# Designing a minibinder against a winged helix-turn-helix regulator

Our target is a winged helix-turn-helix transcriptional regulator from Spartinivicinus.

Target sequence: MHKEDLGMSLVQFAALLTIAREEGQGITEVKDRLGLPKATGTRTITALTERAGPGKEGYGLVDVRFDPMDARRKGLYLNEAGKEFVAKYVNMI

Starting binder: SVPEILMEKLKKEPSEEEMKRFIFKMLKEEFEESGEPIPSDEEIDEMAKKIYKPIMEFLDDVKAQQ

Every structure and binding effect here, however plausible, is computed rather than measured.

## Step 1: I51F

There is reason to expect that I51F, in the binder's third helix, makes binding stronger. Isoleucine only grazes the target's V11, A14 and L34, whereas phenylalanine settles against them and also reaches L10 and L36. The larger ring probably fills a hydrophobic hollow. This becomes our template, the best design so far, on which we build.

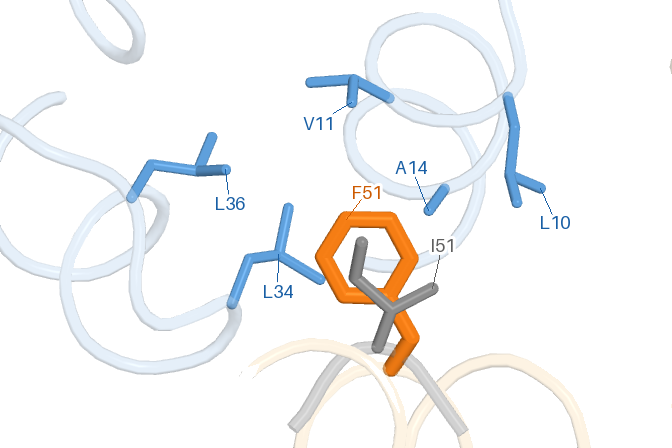
I51F beside target L10, V11, A14, L34 and L36, with the old side chain gray, the new one orange and target residues blue. The close-ups each come from a single predicted structure, whose polar contacts are dashed; the text goes by what most predictions agree on, which may be fewer bonds.

## Step 2: V2W

V2W, in the first helix, is predicted to be strongly unfavorable. Valine and tryptophan both lie against the target's S9 and L10, so the contacts don't explain the loss, though the indole may be too bulky here. We keep valine.

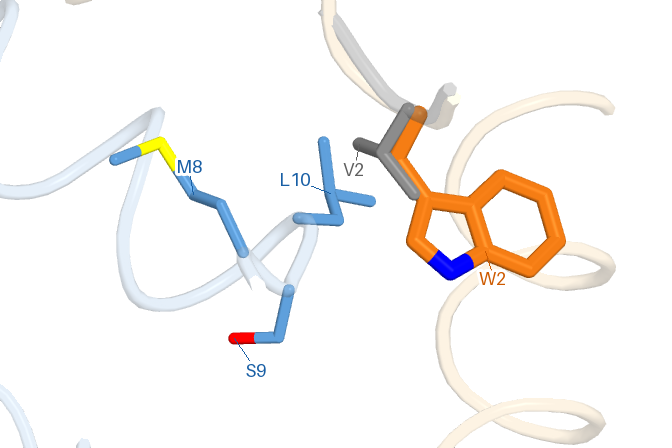
V2W beside target M8, S9 and L10.

## Step 3: F51P and D61N

Within the binder's third helix, F51P and D61N together sharply decrease predicted affinity. Proline gives up the ring's packing, only brushing target L34, and may also distort the helix. Asparagine, being neutral, loses the salt bridge to target R21. Either mutation could be responsible, and we take neither.

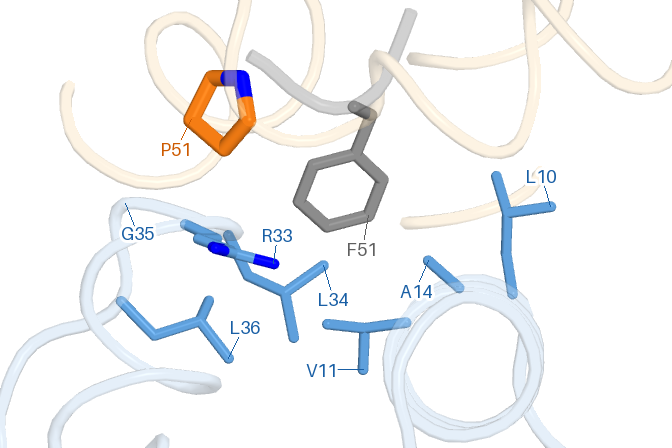
F51P amid target L10, V11, A14 and R33 through L36.

## Step 4: P3V, L6F and E57Q

We can expect P3V, L6F and E57Q together to weaken binding. In the first helix, V3 retains the target's F13 and Y89 and adds M8, while F6 meets target L10 and F13 as leucine does. In the third, Q57 still rests against target R21. These contacts offer no clear culprit, and the template stands.

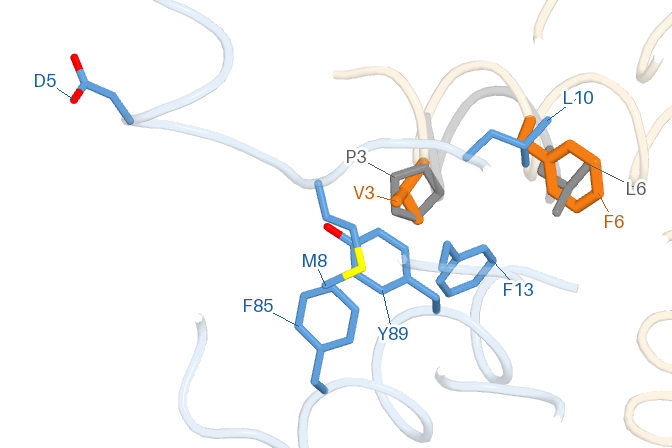
P3V and L6F near target M8, L10, F13 and Y89.

## Step 5: E17K and K50R

For E17K with K50R, the prediction is favorable. Position 17, in the second helix, has no lasting target contact either way. At 50, in the third, lysine leans on target L34; arginine also meets R33 and hydrogen-bonds to the target backbone at D32. Its guanidinium group is a good hydrogen-bond donor and a plausible source of the gain, although we never see K50R alone. Both mutations join the template.

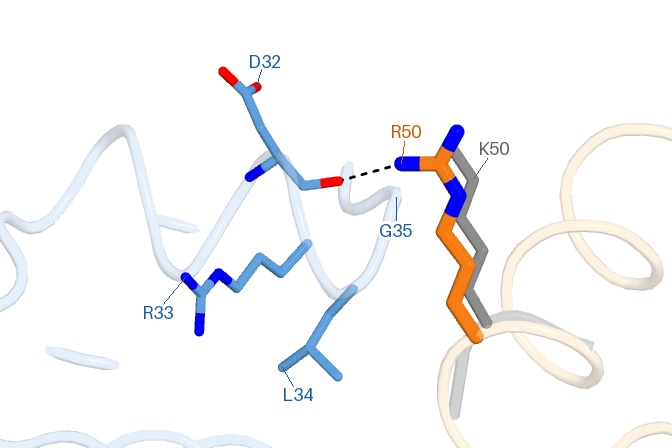
K50R beside target D32, R33, L34 and G35.

## Step 6: E30A

In the binder's second helix, E30A greatly decreases computed affinity. Glutamate hydrogen-bonds to the target's S9 and to its backbone at L10 and V11. Alanine holds none of these, and the binder shifts position. The carboxylate probably anchors the complex by capping the start of a target helix, where backbone amides need partners. We keep E30.

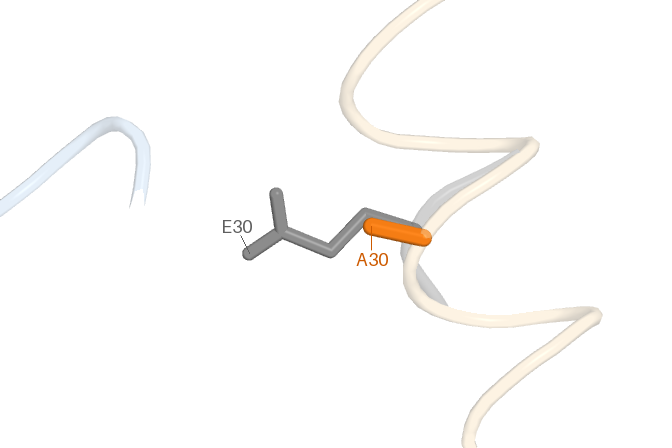
E30A, with the old binder laid onto the new pose and no target residue near enough to draw.

## Step 7: V2A and E57A

V2A with E57A is expected to make binding neither stronger nor weaker. A2 loses touch with target F13 but forms a backbone-to-backbone hydrogen bond with target M8. A57 still touches target R21, without the salt bridge. Perhaps the losses are small, or the new bond offsets them. The template is unchanged.

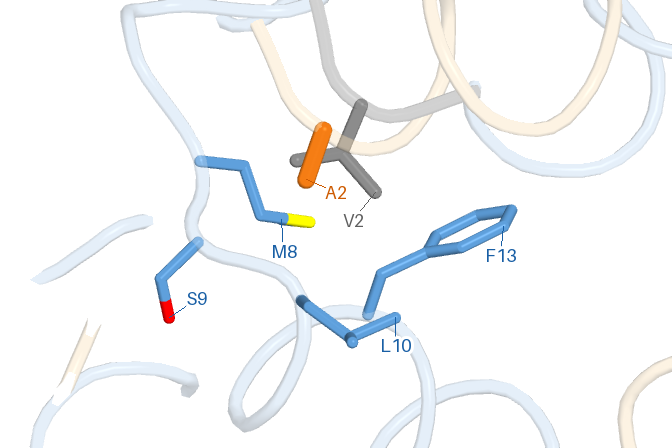
V2A beside target M8, S9, L10 and F13.

## Step 8: M7A and E29K

For M7A with E29K, the prediction is essentially no effect. Position 7, in the first helix, trades the target's Y89 for its I93, while position 29, in the second, makes no stable contact with either charge. Methionine seems dispensable in this setting, but neither mutation is carried forward.

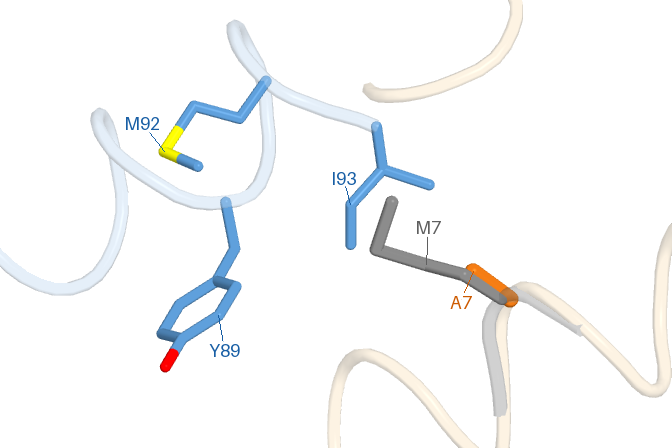
M7A near target Y89, M92 and I93.

## Step 9: E36D and E57D

Shortening two binder side chains, through E36D and E57D, hardly alters modelled affinity. In the loop, D36 preserves the salt bridge to target R43. D57 loses its salt bridge to target R21 but gains a backbone hydrogen bond to it. Shorter acids appear tolerated here, and we stay with the template.

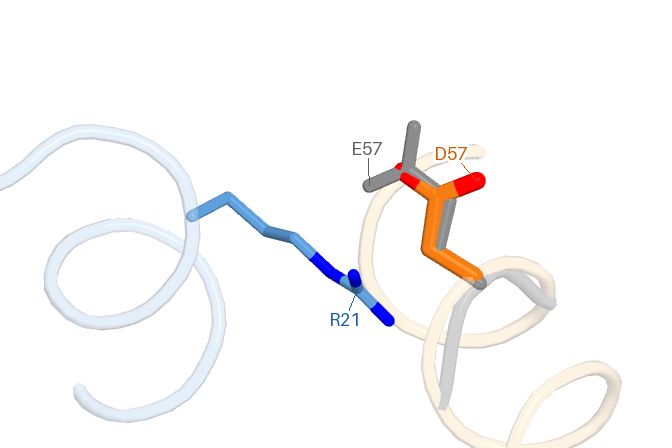
E57D beside target R21.

## Step 10: L6D and L27F

There is reason to expect that L6D with L27F makes binding far weaker. In the template, L6 covers target F13, and L27, in the second helix, meets target L10. The variant cannot be placed reliably, so we have no new contacts to read. Burying a charge or crowding in a ring could each be costly. We discard both.

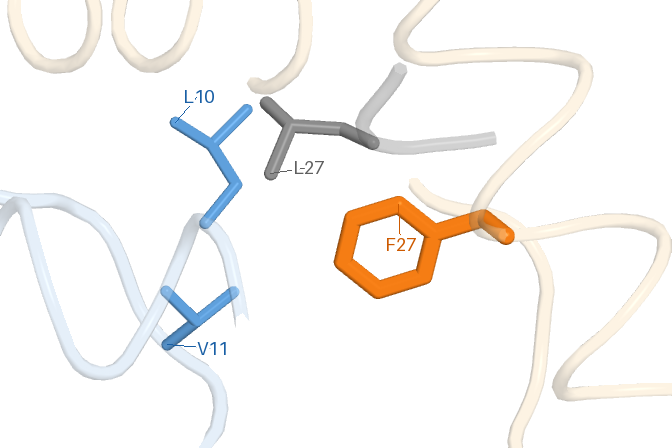
L27F near target L10 and V11, with the variant laid onto the template's pose.

## Step 11: L6E and F31L

L6E with F31L is computed to be strongly unfavorable. Again, no trustworthy complex emerges. F31, in the second helix, normally touches target T40, and losing its ring may matter. But notice what this shares with the previous step: an acid replaces the leucine facing target F13. We suspect position 6, and keep the template.

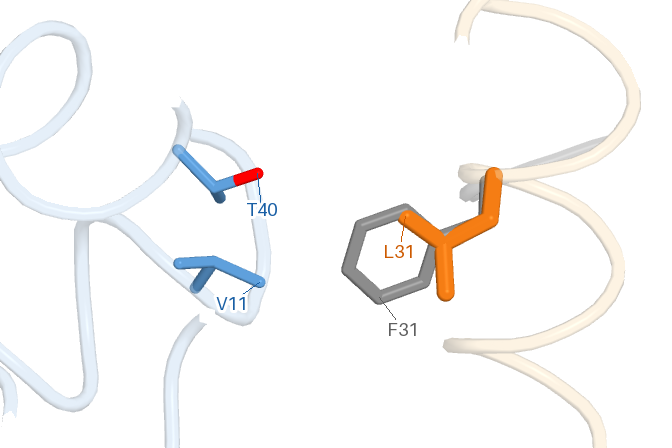
F31L near target V11 and T40, with the variant laid onto the template's pose.

## Step 12: L27V and R50I

Within the binder, L27V and R50I decrease predicted affinity. V27 still reaches the target's L10 and adds V11. I50 stays against target R33 and L34, but its hydrocarbon side chain cannot hydrogen-bond to the backbone of D32. That fits a useful role for arginine, although the smaller residue at 27 may contribute too. Neither mutation is kept.

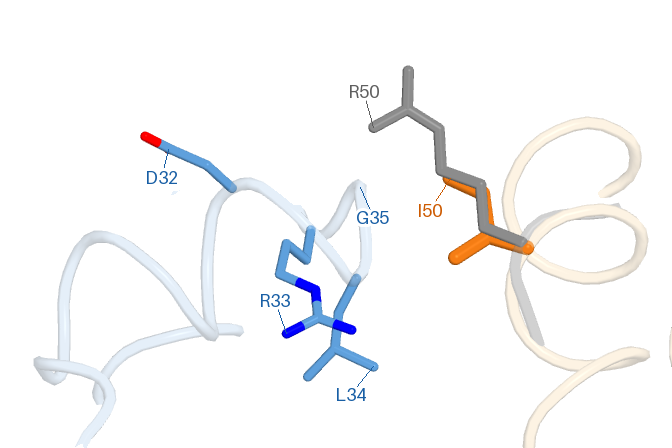
R50I beside target D32, R33, L34 and G35.

## Step 13: V2A, M7A and E57A

We can expect V2A, M7A and E57A together to weaken binding. A2 again exchanges target F13 for a backbone bond to M8, A7 moves from target Y89 to M92, and A57 loses the salt bridge to target R21. Remember that each appears tolerated in step 7 or 8. Small losses may be adding up, and the template stays.

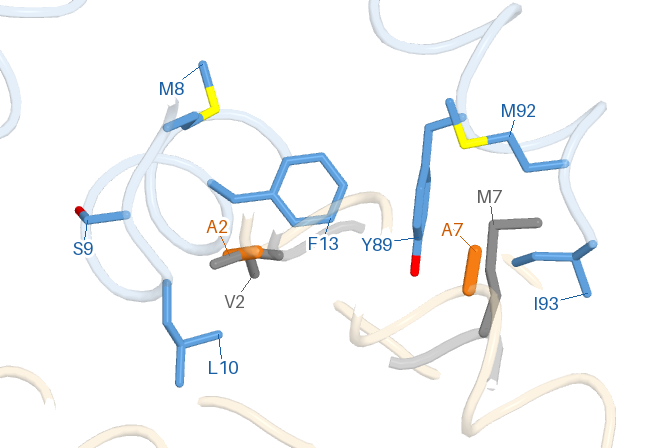
V2A and M7A near target M8, S9, L10, F13, Y89, M92 and I93.

## Step 14: I23D, P54M and D61K

For I23D, P54M and D61K, the prediction is very unfavorable. In the second helix, D23 presses a charge against the target's hydrophobic L10, which isoleucine only skims. In the third, position 54 remains in marginal contact, and K61 loses both the salt bridge to target R21 and the contact with V90. The binder also shifts. Either new charge could explain the loss, and we drop all three.

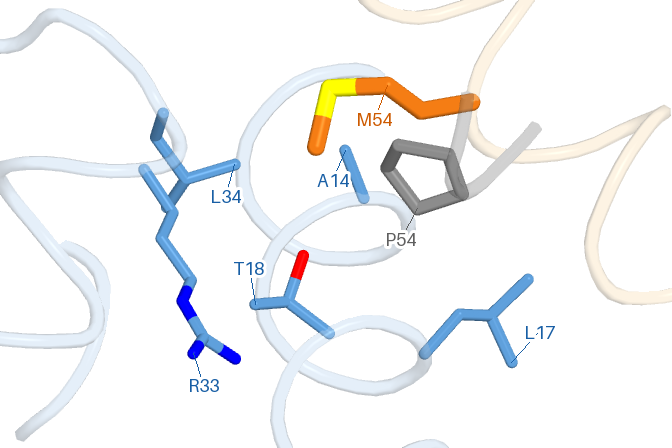
P54M near target A14, L17, T18, R33 and L34.

## Step 15: L6N

On its own, L6N sharply decreases the binder's computed affinity. Asparagine lets go of target F13, and so do the binder's neighboring V2 and P3. Now we have position 6 isolated: leucine seems to seat the first helix on a hydrophobic patch, which would also fit the results with aspartate and glutamate. We keep L6.

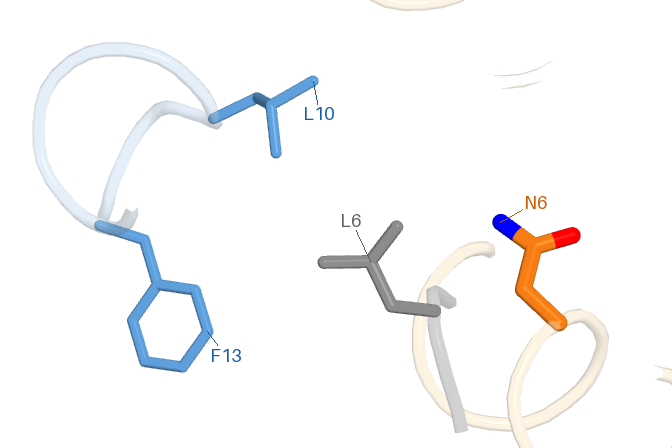
L6N near target L10 and F13.

## Step 16: E36P, F51Y and F58L

There is reason to expect much weaker binding from E36P, F51Y and F58L. P36 forfeits the salt bridge to target R43. Y51 keeps only V11 and L34 of the target's hollow. Farther along the third helix, F58 spans the target's F13, L17, Y89 and V90, whereas leucine reaches just L17. We cannot divide the blame, and none is retained.

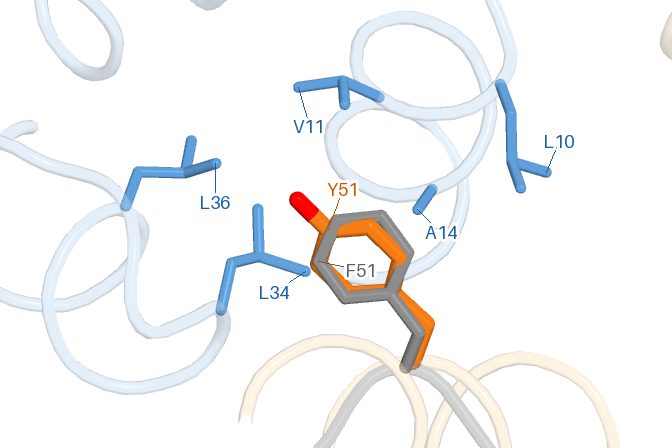
F51Y amid target L10, V11, A14, L34 and L36.

## Step 17: F51Y and E57D

F51Y with E57D is predicted to be highly unfavorable. Y51 loses target A14, D57 loses the salt bridge to target R21, and the binder's E30 loses its hydrogen bonds to target S9 and V11. Since E57D appears tolerated in step 9, tyrosine is the likelier cause, perhaps because its hydroxyl is poorly accommodated among nonpolar side chains. The template holds.

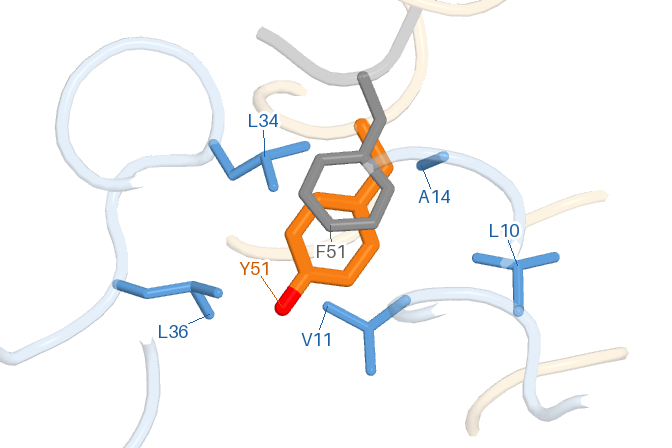
F51Y beside target L10, V11, A14, L34 and L36.

## Step 18: M26Q, E32D and V62A

Within the binder, M26Q, E32D and V62A together increase predicted affinity. In the second helix, Q26 touches target L10 as methionine does, and position 32 still has no regular partner. In the third, A62 keeps target V90 and adds I93, while the binder's M7 picks up target F13 and M92. The smaller alanine may let the helices settle closer, but no mutation is isolated, and some contacts disappear, including the bond from binder E30 to target S9. We carry all three forward.

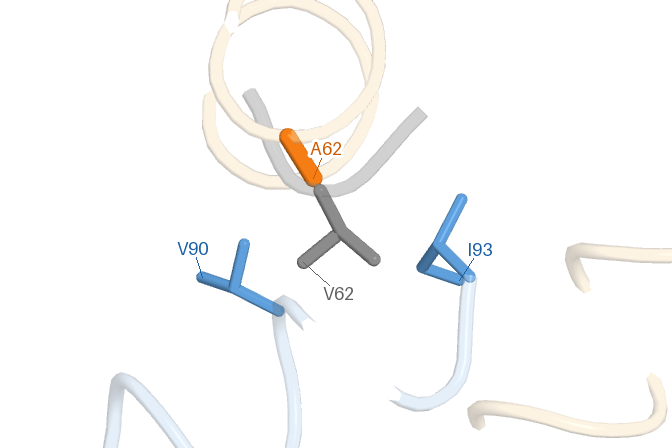
V62A beside target V90 and I93, with the old binder laid onto the new pose.

## The resulting design

Our best design combines I51F, E17K, K50R, M26Q, E32D and V62A. Its interface is modelled with confidence, and it is predicted to bind far better than the starting binder.

Final sequence: SVPEILMEKLKKEPSEKEMKRFIFKQLKEEFDESGEPIPSDEEIDEMAKRFYKPIMEFLDDAKAQQ

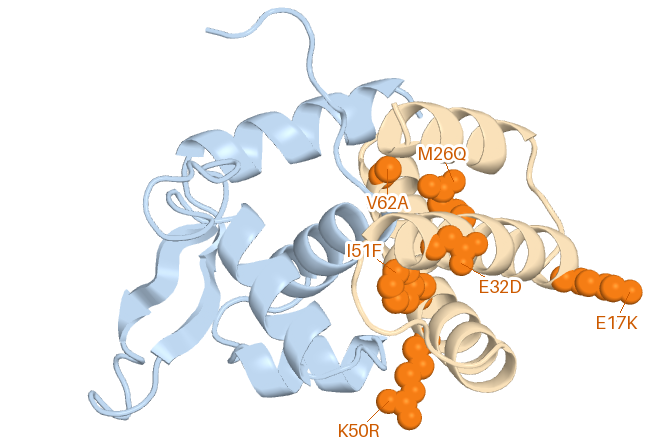
The whole final complex, with the target pale blue, the binder pale orange and side chains that differ from the start as orange spheres.

So what does this target want? The predictions favor hydrophobic packing around its L10, V11 and F13. On the binder, that means phenylalanine at 51 and leucine at 6, with L27 and F58 supported less directly by combined mutations.

They also favor polar groups that reach the target's backbone: glutamate at binder position 30, and probably arginine at 50. Acids suit the sites facing target R43 and R21, although the salt bridge from binder E57 seems negotiable. A small side chain fits at 62.

They argue against polar or charged residues at binder position 6, tryptophan at 2, alanine at 30, and probably tyrosine or proline at 51. They also warn us against trimming several peripheral side chains at once, even when each seems dispensable in another setting.